# Mutational analysis of a minibinder against CspA

The target was the cold shock-like protein CspA from Alphaproteobacteria.

Target sequence: MAKGEVRWFNYKKGYGFISQDGQEENDVFVHISAVKASGITKLQEGQKVEYEIKEQKNGKMAAENLKTSE

Starting minibinder sequence: SFFDESSLSPRARLFWDAFEFIYDEELRSGRVRDPARASRIYERFERRFAELVRRGEDSESALREFIDEFIDELLQ

Predicted complex (target, then binder):
């Protein structure tokens, strides 16, 4: 599992990004569908998360199987 | 394509990938009712993205606004 920190998440639009050590080019896209499927009600800016990076059918990468940690 | 995807900055590349992911996900999920309309919206926003990058107007805030507007129009 990868580890990161929620950079921001836009609940009205249903997407956001997870940061790895502040390197913008390494940010990982996350869609609200993956958040809901992980059983997470709300992602907070700065929240530490563990996740898997999965290739979608369109070839783009996104975070899935998220777990929150304190 | 209206621009060379391989030449995008890391930020622009990240948001381009997000744009494409969102389009495919909304089609796959059935939240988009009219694929032909969605395709026309996609093409219009593809041209907007190319213009943003060409003018160097691809700040994070501009790219976030671009994505947000795309979602709004796509799901009308």
């Amino acid at each position: 599992m990868a580890k990161g920190e929620v950079r921001w998440f836009n609940y009205k639009k249903g997407y956001g990004f997870i940061s790895q050590d502040g390197q913008e080019e390494n940010d990982v896209f996350v869609h609200i569908s993956a958040v809901k499927a992980s059983g997470i009600t709300k992602l907070q800016e700065g929240q530490k998360v563990e996740y898997e990076i999965k290739e979608q059918k369109n070839g783009k990468m996104a975070a899935e199987n998220l777990k929150t940690s304190e | 394509s209206f621009f060379d995807e391989s030449s995008l900055s890391p930020r622009a590349r990240l948001f381009w990938d997000a744009f494409e992911f969102i389009y495919d996900e909304e089609l796959r999920s059935g939240r988009v009712r009219d694929p032909a309309r969605a395709s026309r919206i996609y093409e219009r926003f593809e041209r907007r993205f190319a213009e943003l990058v060409r003018r160097g107007e691809d700040s994070e805030s501009a790219l976030r606004e671009f994505i947000d507007e795309f979602i709004d129009e796509l799901l009308q």

All structures and binding outcomes described here were predicted by computation, and none came from an assay.

## Mutant 1

With p.Phe2Val + p.Leu14Ala + p.Ile67Val in the binder, predicted binding was essentially unchanged, and the starting design remained the parent sequence. Binder Ala14 kept leucine's contact with target Phe17 but no longer reached target Asp27. Binder Val67 still lay against target Tyr15, and position 2 had no stable contact in either form. Contacts from binder Pro10, Arg11 and Glu60 to target Glu25, Glu24 and Trp8, respectively, were lost without evident net cost.

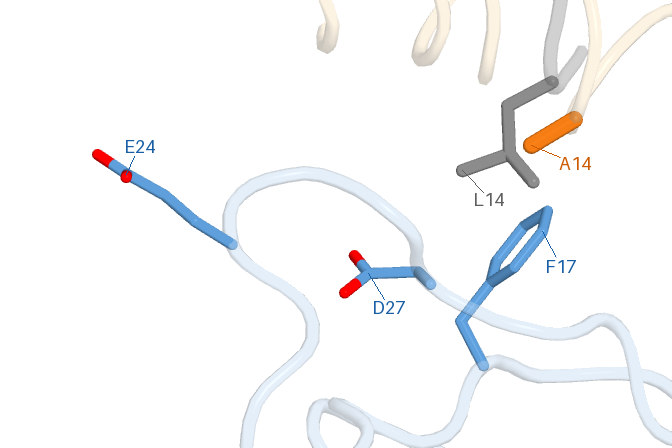
Binder p.Leu14Ala, with the old side chain in gray, the new one in orange, and target Phe17, Glu24 and Asp27 in blue. Here and below, any dashes link polar atoms that lie close in one sampled model; some don't hold up in repeat predictions, and the text doesn't count them.

## Mutant 2

The p.Glu26His + p.Arg64Leu mutant scored far below the parent sequence. Binder Leu64 rested on target Trp8 as arginine had, while position 26 lost a marginal contact with target His31. The losses elsewhere matched those tolerated in mutant 1, so the contacts did not explain the large drop.

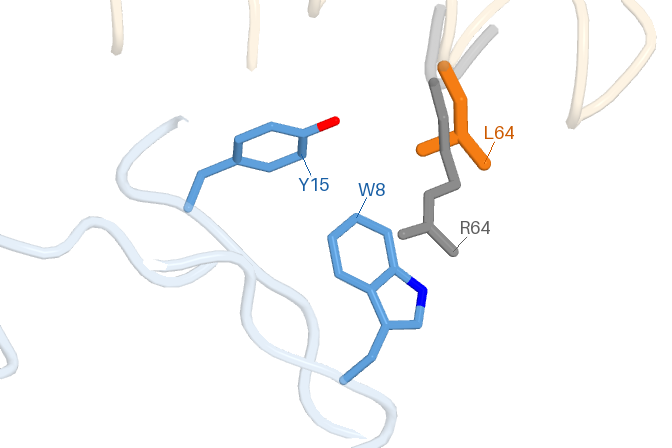
Binder p.Arg64Leu beside target Trp8 and Tyr15.

## Mutant 3

The combination p.Arg11Met + p.Ala18Asp + p.Arg31Leu was computed to be highly unfavorable, and the binder could not be placed reliably. In the parent, binder Arg11 formed a salt bridge with target Glu24, Ala18 sat against target Phe29, and Arg31 grazed target His31. Losing the ion pair or pressing a carboxylate against an aromatic ring could each have contributed.

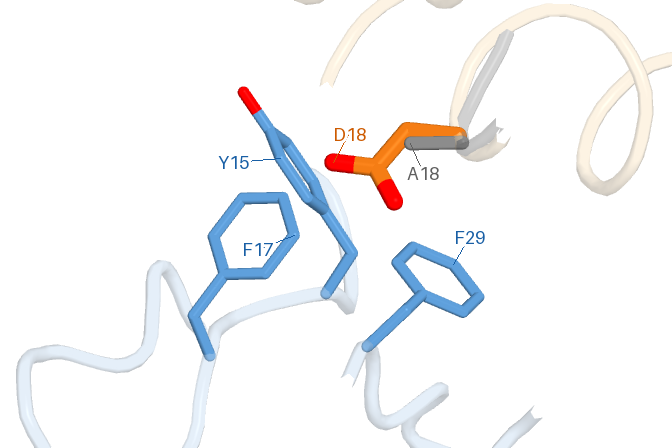
Binder p.Ala18Asp overlaid on the parent's pose, with target Tyr15, Phe17 and Phe29.

## Mutant 4

Predicted binding was sharply reduced by p.Phe21Lys + p.Glu25Thr + p.Ile71Tyr, which gave no dependable complex. Binder Phe21 had covered target Phe29, His31, Gln56 and Ala62; binder Glu25 had met target His31; and binder Ile71 had contacted target Lys13 and Tyr15. Lysine may have suited the partly aromatic surface poorly, although its effect was not isolated.

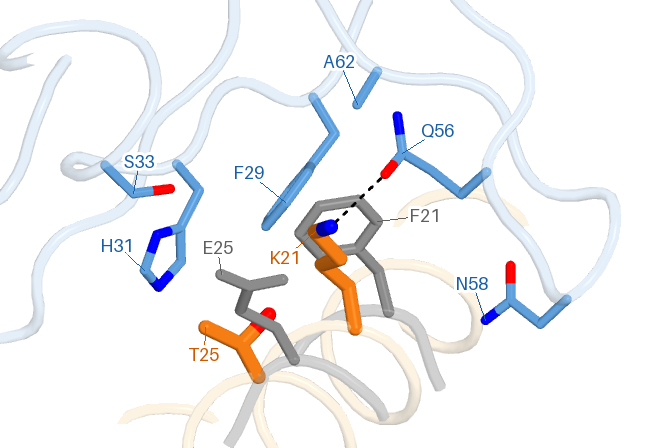
Binder p.Phe21Lys + p.Glu25Thr near target Phe29, His31, Ser33 and Gln56.

## Mutant 5

With p.Leu14Ile + p.Ile71Ala, the modelled interaction became much weaker and its geometry uncertain. Binder Leu14 had packed against target Phe17 and Asp27. Branching nearer the backbone may have spoiled that fit, or alanine at position 71 may have been too short to cover target Lys13 and Tyr15.

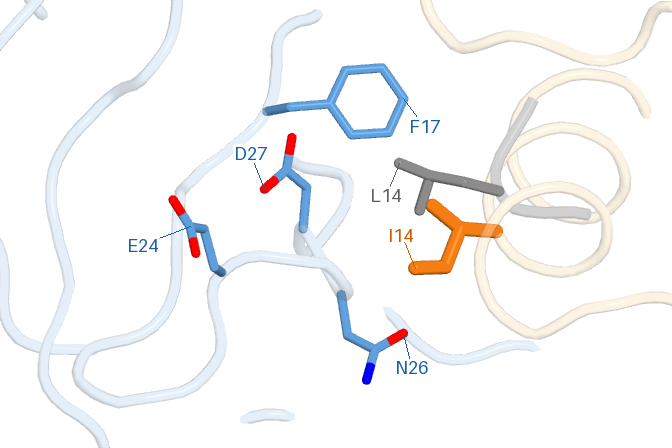
Binder p.Leu14Ile with target Phe17, Glu24, Asn26 and Asp27.

## Mutant 6

The pair p.Glu20Gln + p.Phe21Ile improved predicted binding and became part of the parent sequence. In binder helix 1, Gln20 replaced a salt bridge to target Lys60 with a hydrogen bond. Binder Ile21 retained target Phe29 and Gln56, exchanging target His31 and Ala62 for Lys60. A compact aliphatic group may have fitted better between the ring and the lysine's hydrocarbon stem, but neither mutation was tested alone.

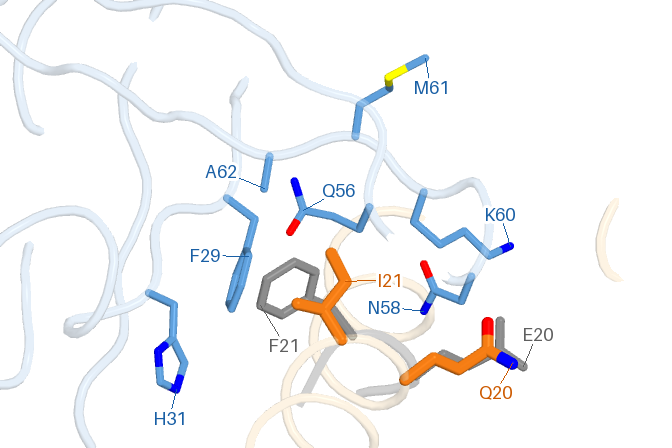
Binder p.Glu20Gln + p.Phe21Ile among target Phe29, His31, Gln56 and Lys60.

## Mutant 7

The p.Phe15Leu + p.Ile67Met + p.Asp68Glu mutant scored far below the new parent. Binder Leu15 scarcely reached target Phe17, on which phenylalanine had rested. Binder Met67 kept contact with target Tyr15, whereas Glu68 lost aspartate's hydrogen bond to it while staying against target Lys13. Binder Glu60 also approached the like-charged target Glu24. Poorer ring packing and the missing bond were plausible causes.

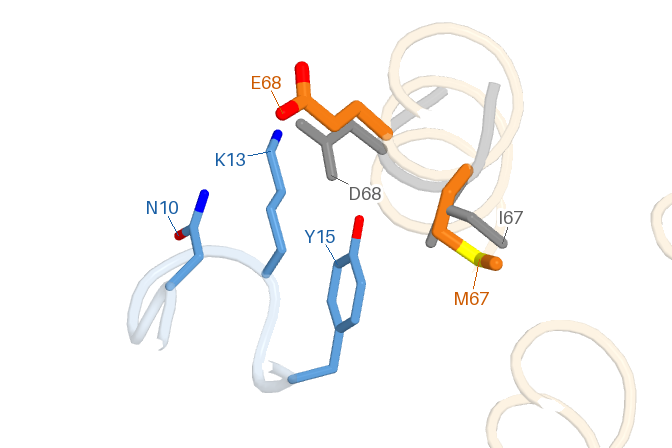
Binder p.Ile67Met + p.Asp68Glu beside target Asn10, Lys13 and Tyr15.

## Mutant 8

Introducing p.Ile71Val + p.Asp72Gln was expected to hurt binding. In binder helix 3, the shorter Val71 retained target Lys13 but lost target Tyr15, and neutral Gln72 gave up the salt bridge to that lysine. Binder Glu60 again neared target Glu24. A new hydrogen bond from binder Glu26 to target His31 apparently did not compensate.

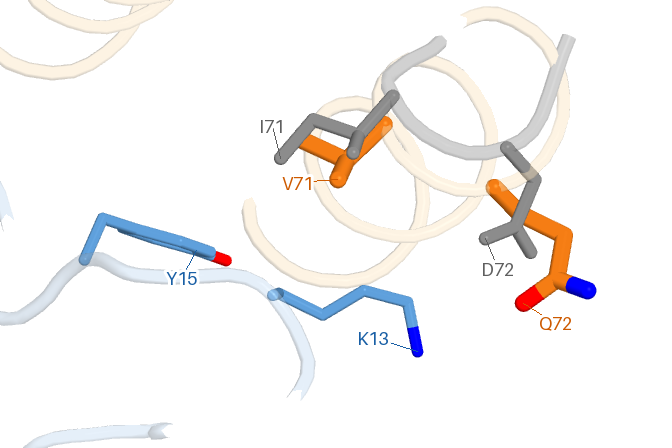
Binder p.Ile71Val + p.Asp72Gln with target Lys13 and Tyr15.

## Mutant 9

The p.Phe15Trp + p.Phe19Arg mutant scored about level with the parent and was not retained. The larger ring of binder Trp15 reached target Trp8 and Tyr15 in addition to Phe17, while position 19 made no persistent contact before or after. Binder Pro10 left target Glu25 and binder Gln20 lost its hydrogen bond to target Lys60, possibly offsetting the added packing.

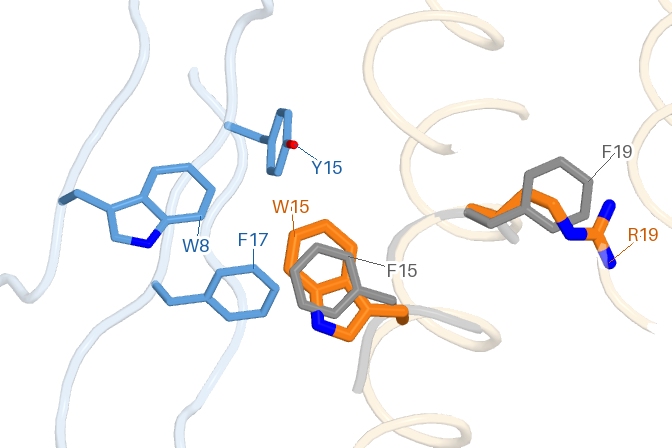
Binder p.Phe15Trp + p.Phe19Arg with target Trp8, Tyr15 and Phe17.

## Mutant 10

The set p.Leu14His + p.Asp17Trp + p.Glu25Asn was computed to be unfavorable. Binder His14 left target Phe17, hydrogen-bonding to target Asn26 and touching target Asp27 and Val28. Binder Trp17 lay on target Lys60 and Met61 without aspartate's salt bridge, and binder Asn25 kept target His31 but lost a hydrogen bond to target Ser33. These losses, with binder Glu60 now near the acidic target Asp27, may have outweighed the new contacts.

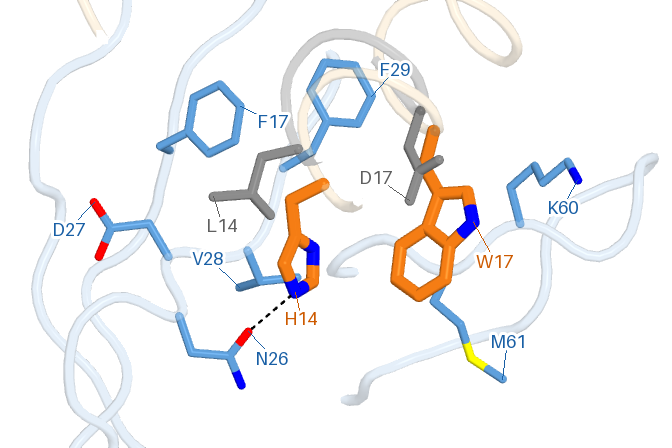
Binder p.Leu14His + p.Asp17Trp near target Phe17, Asn26, Asp27, Lys60 and Met61.

## Mutant 11

The modelled interaction weakened with p.Phe15Ile + p.Ile67Met. Binder Ile15 only brushed target Phe17, while Met67 preserved packing on target Tyr15. Binder Leu75 gained contact with target Lys13, and Gln20 lost its bond to target Lys60. As in mutant 7, an aliphatic residue at position 15 seemed to lack reach, although both mutants also carried Met67.

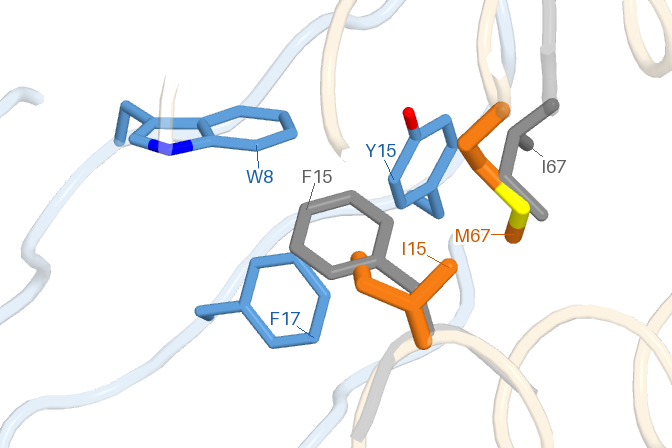
Binder p.Phe15Ile + p.Ile67Met with target Trp8, Tyr15 and Phe17.

## Mutant 12

After p.Asp24Glu + p.Glu60Val, predicted binding was about the same, and the parent was kept. Binder Glu24 touched target Asn58 without aspartate's hydrogen bond. Binder Val60 gave up a salt bridge to target Arg7 and a hydrogen bond to target Trp8, while binder Glu26 gained one to target His31. The lost polar contacts thus appeared replaceable.

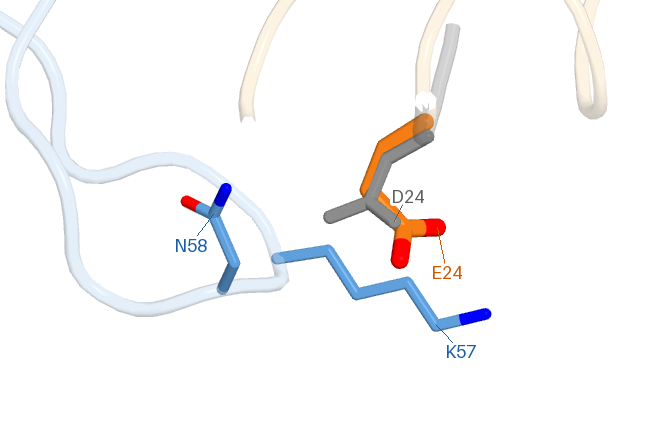
Binder p.Asp24Glu beside target Lys57 and Asn58.

## Mutant 13

Together, p.Arg64Leu + p.Ile67Asp + p.Ile71Asp were expected to hurt binding severely, and no reliable arrangement emerged. Binder Arg64 had rested on target Trp8, and both isoleucines on target Tyr15. Carboxylates are costly to remove from water and probably made poor substitutes against that ring.

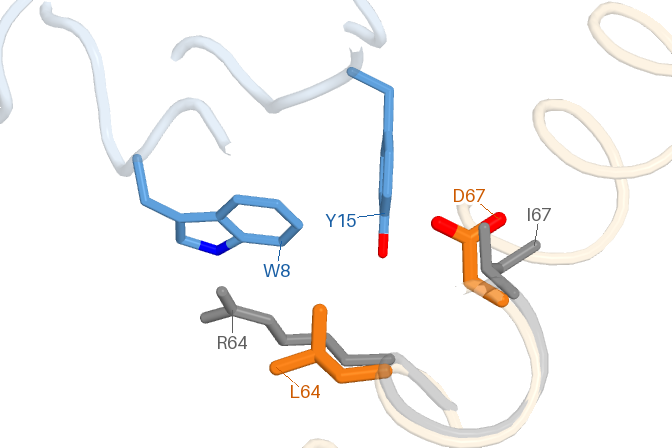
Binder p.Arg64Leu + p.Ile67Asp overlaid on the parent's pose, with target Trp8 and Tyr15.

## Mutant 14

The p.Leu14Arg + p.Ile22Gly mutant scored far below the parent, with its position on the target unresolved. Binder Leu14 had contacted target Phe17 and Asp27, and Ile22 had spanned target Tyr15 and Phe29. Both mutations probably removed nonpolar cover from these rings, and glycine may also have loosened helix 1.

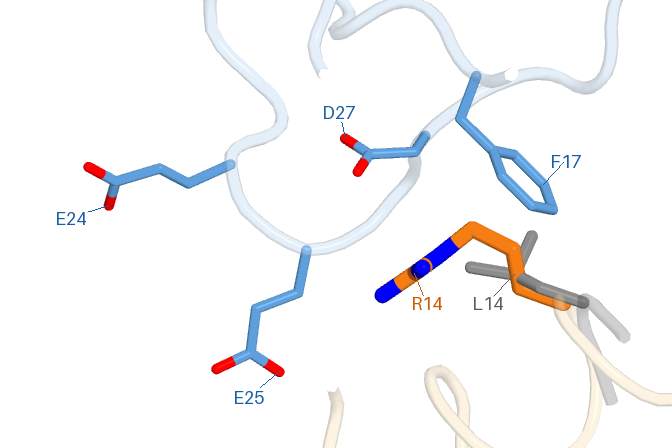
Binder p.Leu14Arg near target Phe17, Glu24, Glu25 and Asp27.

## Mutant 15

The combination p.Phe15Trp + p.Asp17Gly + p.Glu26Ala was computed to be favorable and was carried into the parent sequence. Binder Trp15 again extended from target Phe17 to Trp8 and Tyr15. Binder Gly17 surrendered packing and a salt bridge with target Lys60, Gln20 lost its bond to the same lysine, and Ala26 no longer grazed target His31. Broader aromatic packing may have outweighed these losses, but tryptophan had brought no net gain in mutant 9, so the accompanying mutations evidently mattered.

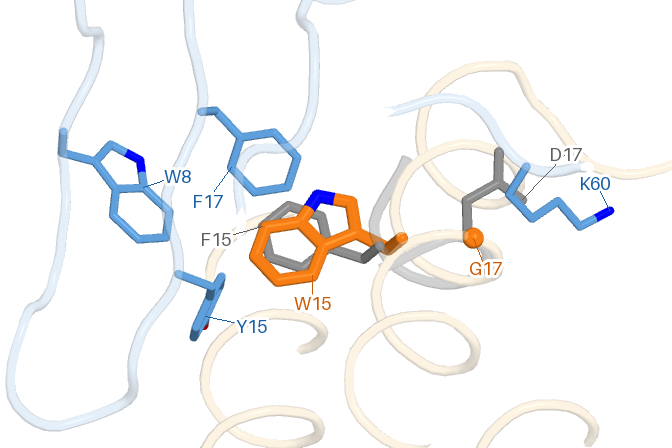
Binder p.Phe15Trp + p.Asp17Gly with target Trp8, Tyr15, Phe17 and Lys60.

## Mutant 16

Predicted binding was greatly reduced by p.Ala18Asn + p.Asp68Gln + p.Ile71Tyr. The binder shifted, and position 18 moved from target Phe29 to Phe17 and Asp27. Binder Gln68 hydrogen-bonded to target Asn10 instead of Tyr15, and Tyr71 kept target Tyr15 but lost target Lys13. Salt bridges from binder Glu5 and Arg11 to target Lys60 and Glu24, respectively, also broke. The larger side chains may not have fitted the original arrangement.

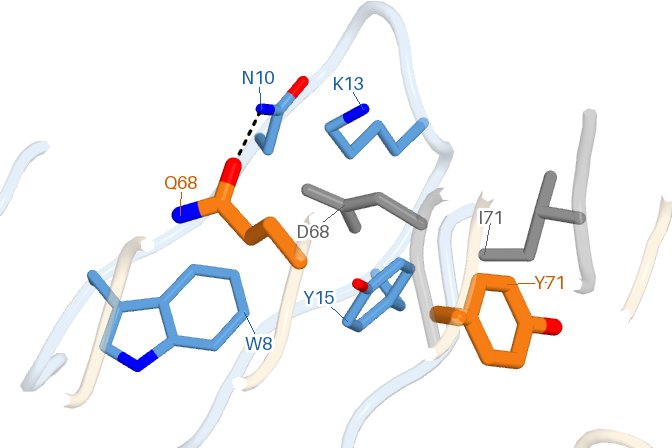
Binder p.Asp68Gln + p.Ile71Tyr among target Trp8, Asn10, Lys13 and Tyr15.

## Mutant 17

With p.Arg11Phe + p.Ile71Lys, the modelled interaction was far weaker, and no trustworthy placement was found. Binder Phe11 could not reproduce arginine's salt bridge to target Glu24. Lysine at position 71 would have brought positive charge beside target Lys13, possibly replacing packing with repulsion.

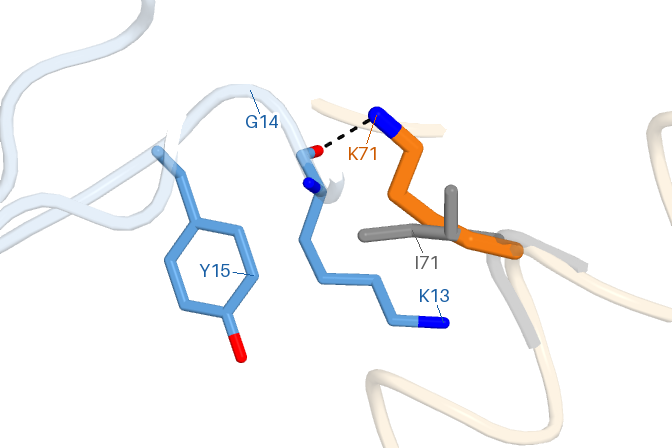
Binder p.Ile71Lys beside target Lys13, Gly14 and Tyr15.

## Mutant 18

The p.Trp15Phe + p.Gln20Glu + p.Ile22Thr mutant scored below the parent. Binder Phe15 retained only target Phe17, and Thr22 lost target Tyr15 and nearly lost target Phe29. Binder Glu20 lay against target Lys60 without restoring the original salt bridge. Reduced coverage of the target's aromatic rings was the likeliest explanation.

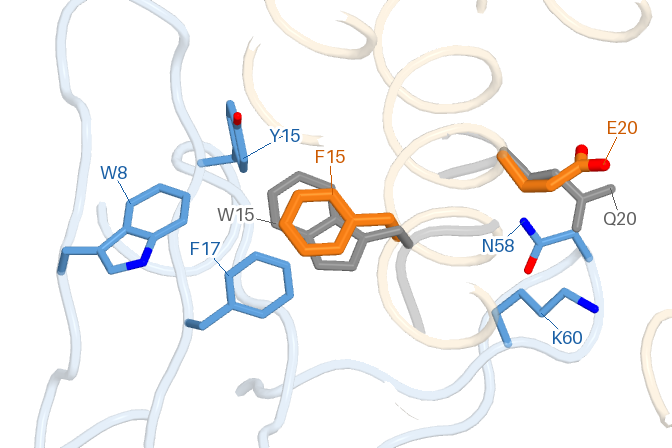
Binder p.Trp15Phe + p.Gln20Glu with target Trp8, Tyr15, Phe17, Asn58 and Lys60.

## Final design and interface preferences

The best design was mutant 15, which carried p.Phe15Trp + p.Asp17Gly + p.Glu20Gln + p.Phe21Ile + p.Glu26Ala relative to the start. It scored far above the starting design, and its interface was predicted with confidence.

Final sequence: SFFDESSLSPRARLWWGAFQIIYDEALRSGRVRDPARASRIYERFERRFAELVRRGEDSESALREFIDEFIDELLQ

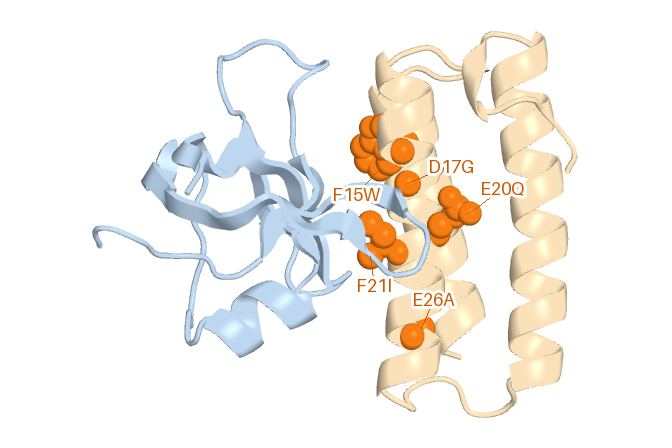
The final complex, with the target in pale blue, the binder in pale orange and side chains that differ from the start as orange spheres.

The predictions favored nonpolar coverage of target Trp8, Tyr15, Phe17 and Phe29, although every mutant combined mutations and individual preferences remained inferences. On binder helix 1, this meant a large aromatic residue at position 15, a small alanine at 18 and aliphatic residues at 14, 21 and 22. On helix 3, it meant isoleucine at 71 and isoleucine or valine at 67, with Arg64 lying on target Trp8.

Around this core, the favored designs kept binder Asp68 hydrogen-bonded to target Tyr15, Asp72 paired with target Lys13, and binder Glu25 against target His31 and Ser33. Salt bridges from binder positions 11, 17, 20 and 60 could be lost in some backgrounds without a predicted penalty, although both mutants that replaced Arg11 fared poorly. The predictions disfavored charged or polar residues at binder positions 14, 18, 21, 22, 67 and 71, aliphatic residues at 15, and shorter side chains at 22 or 71.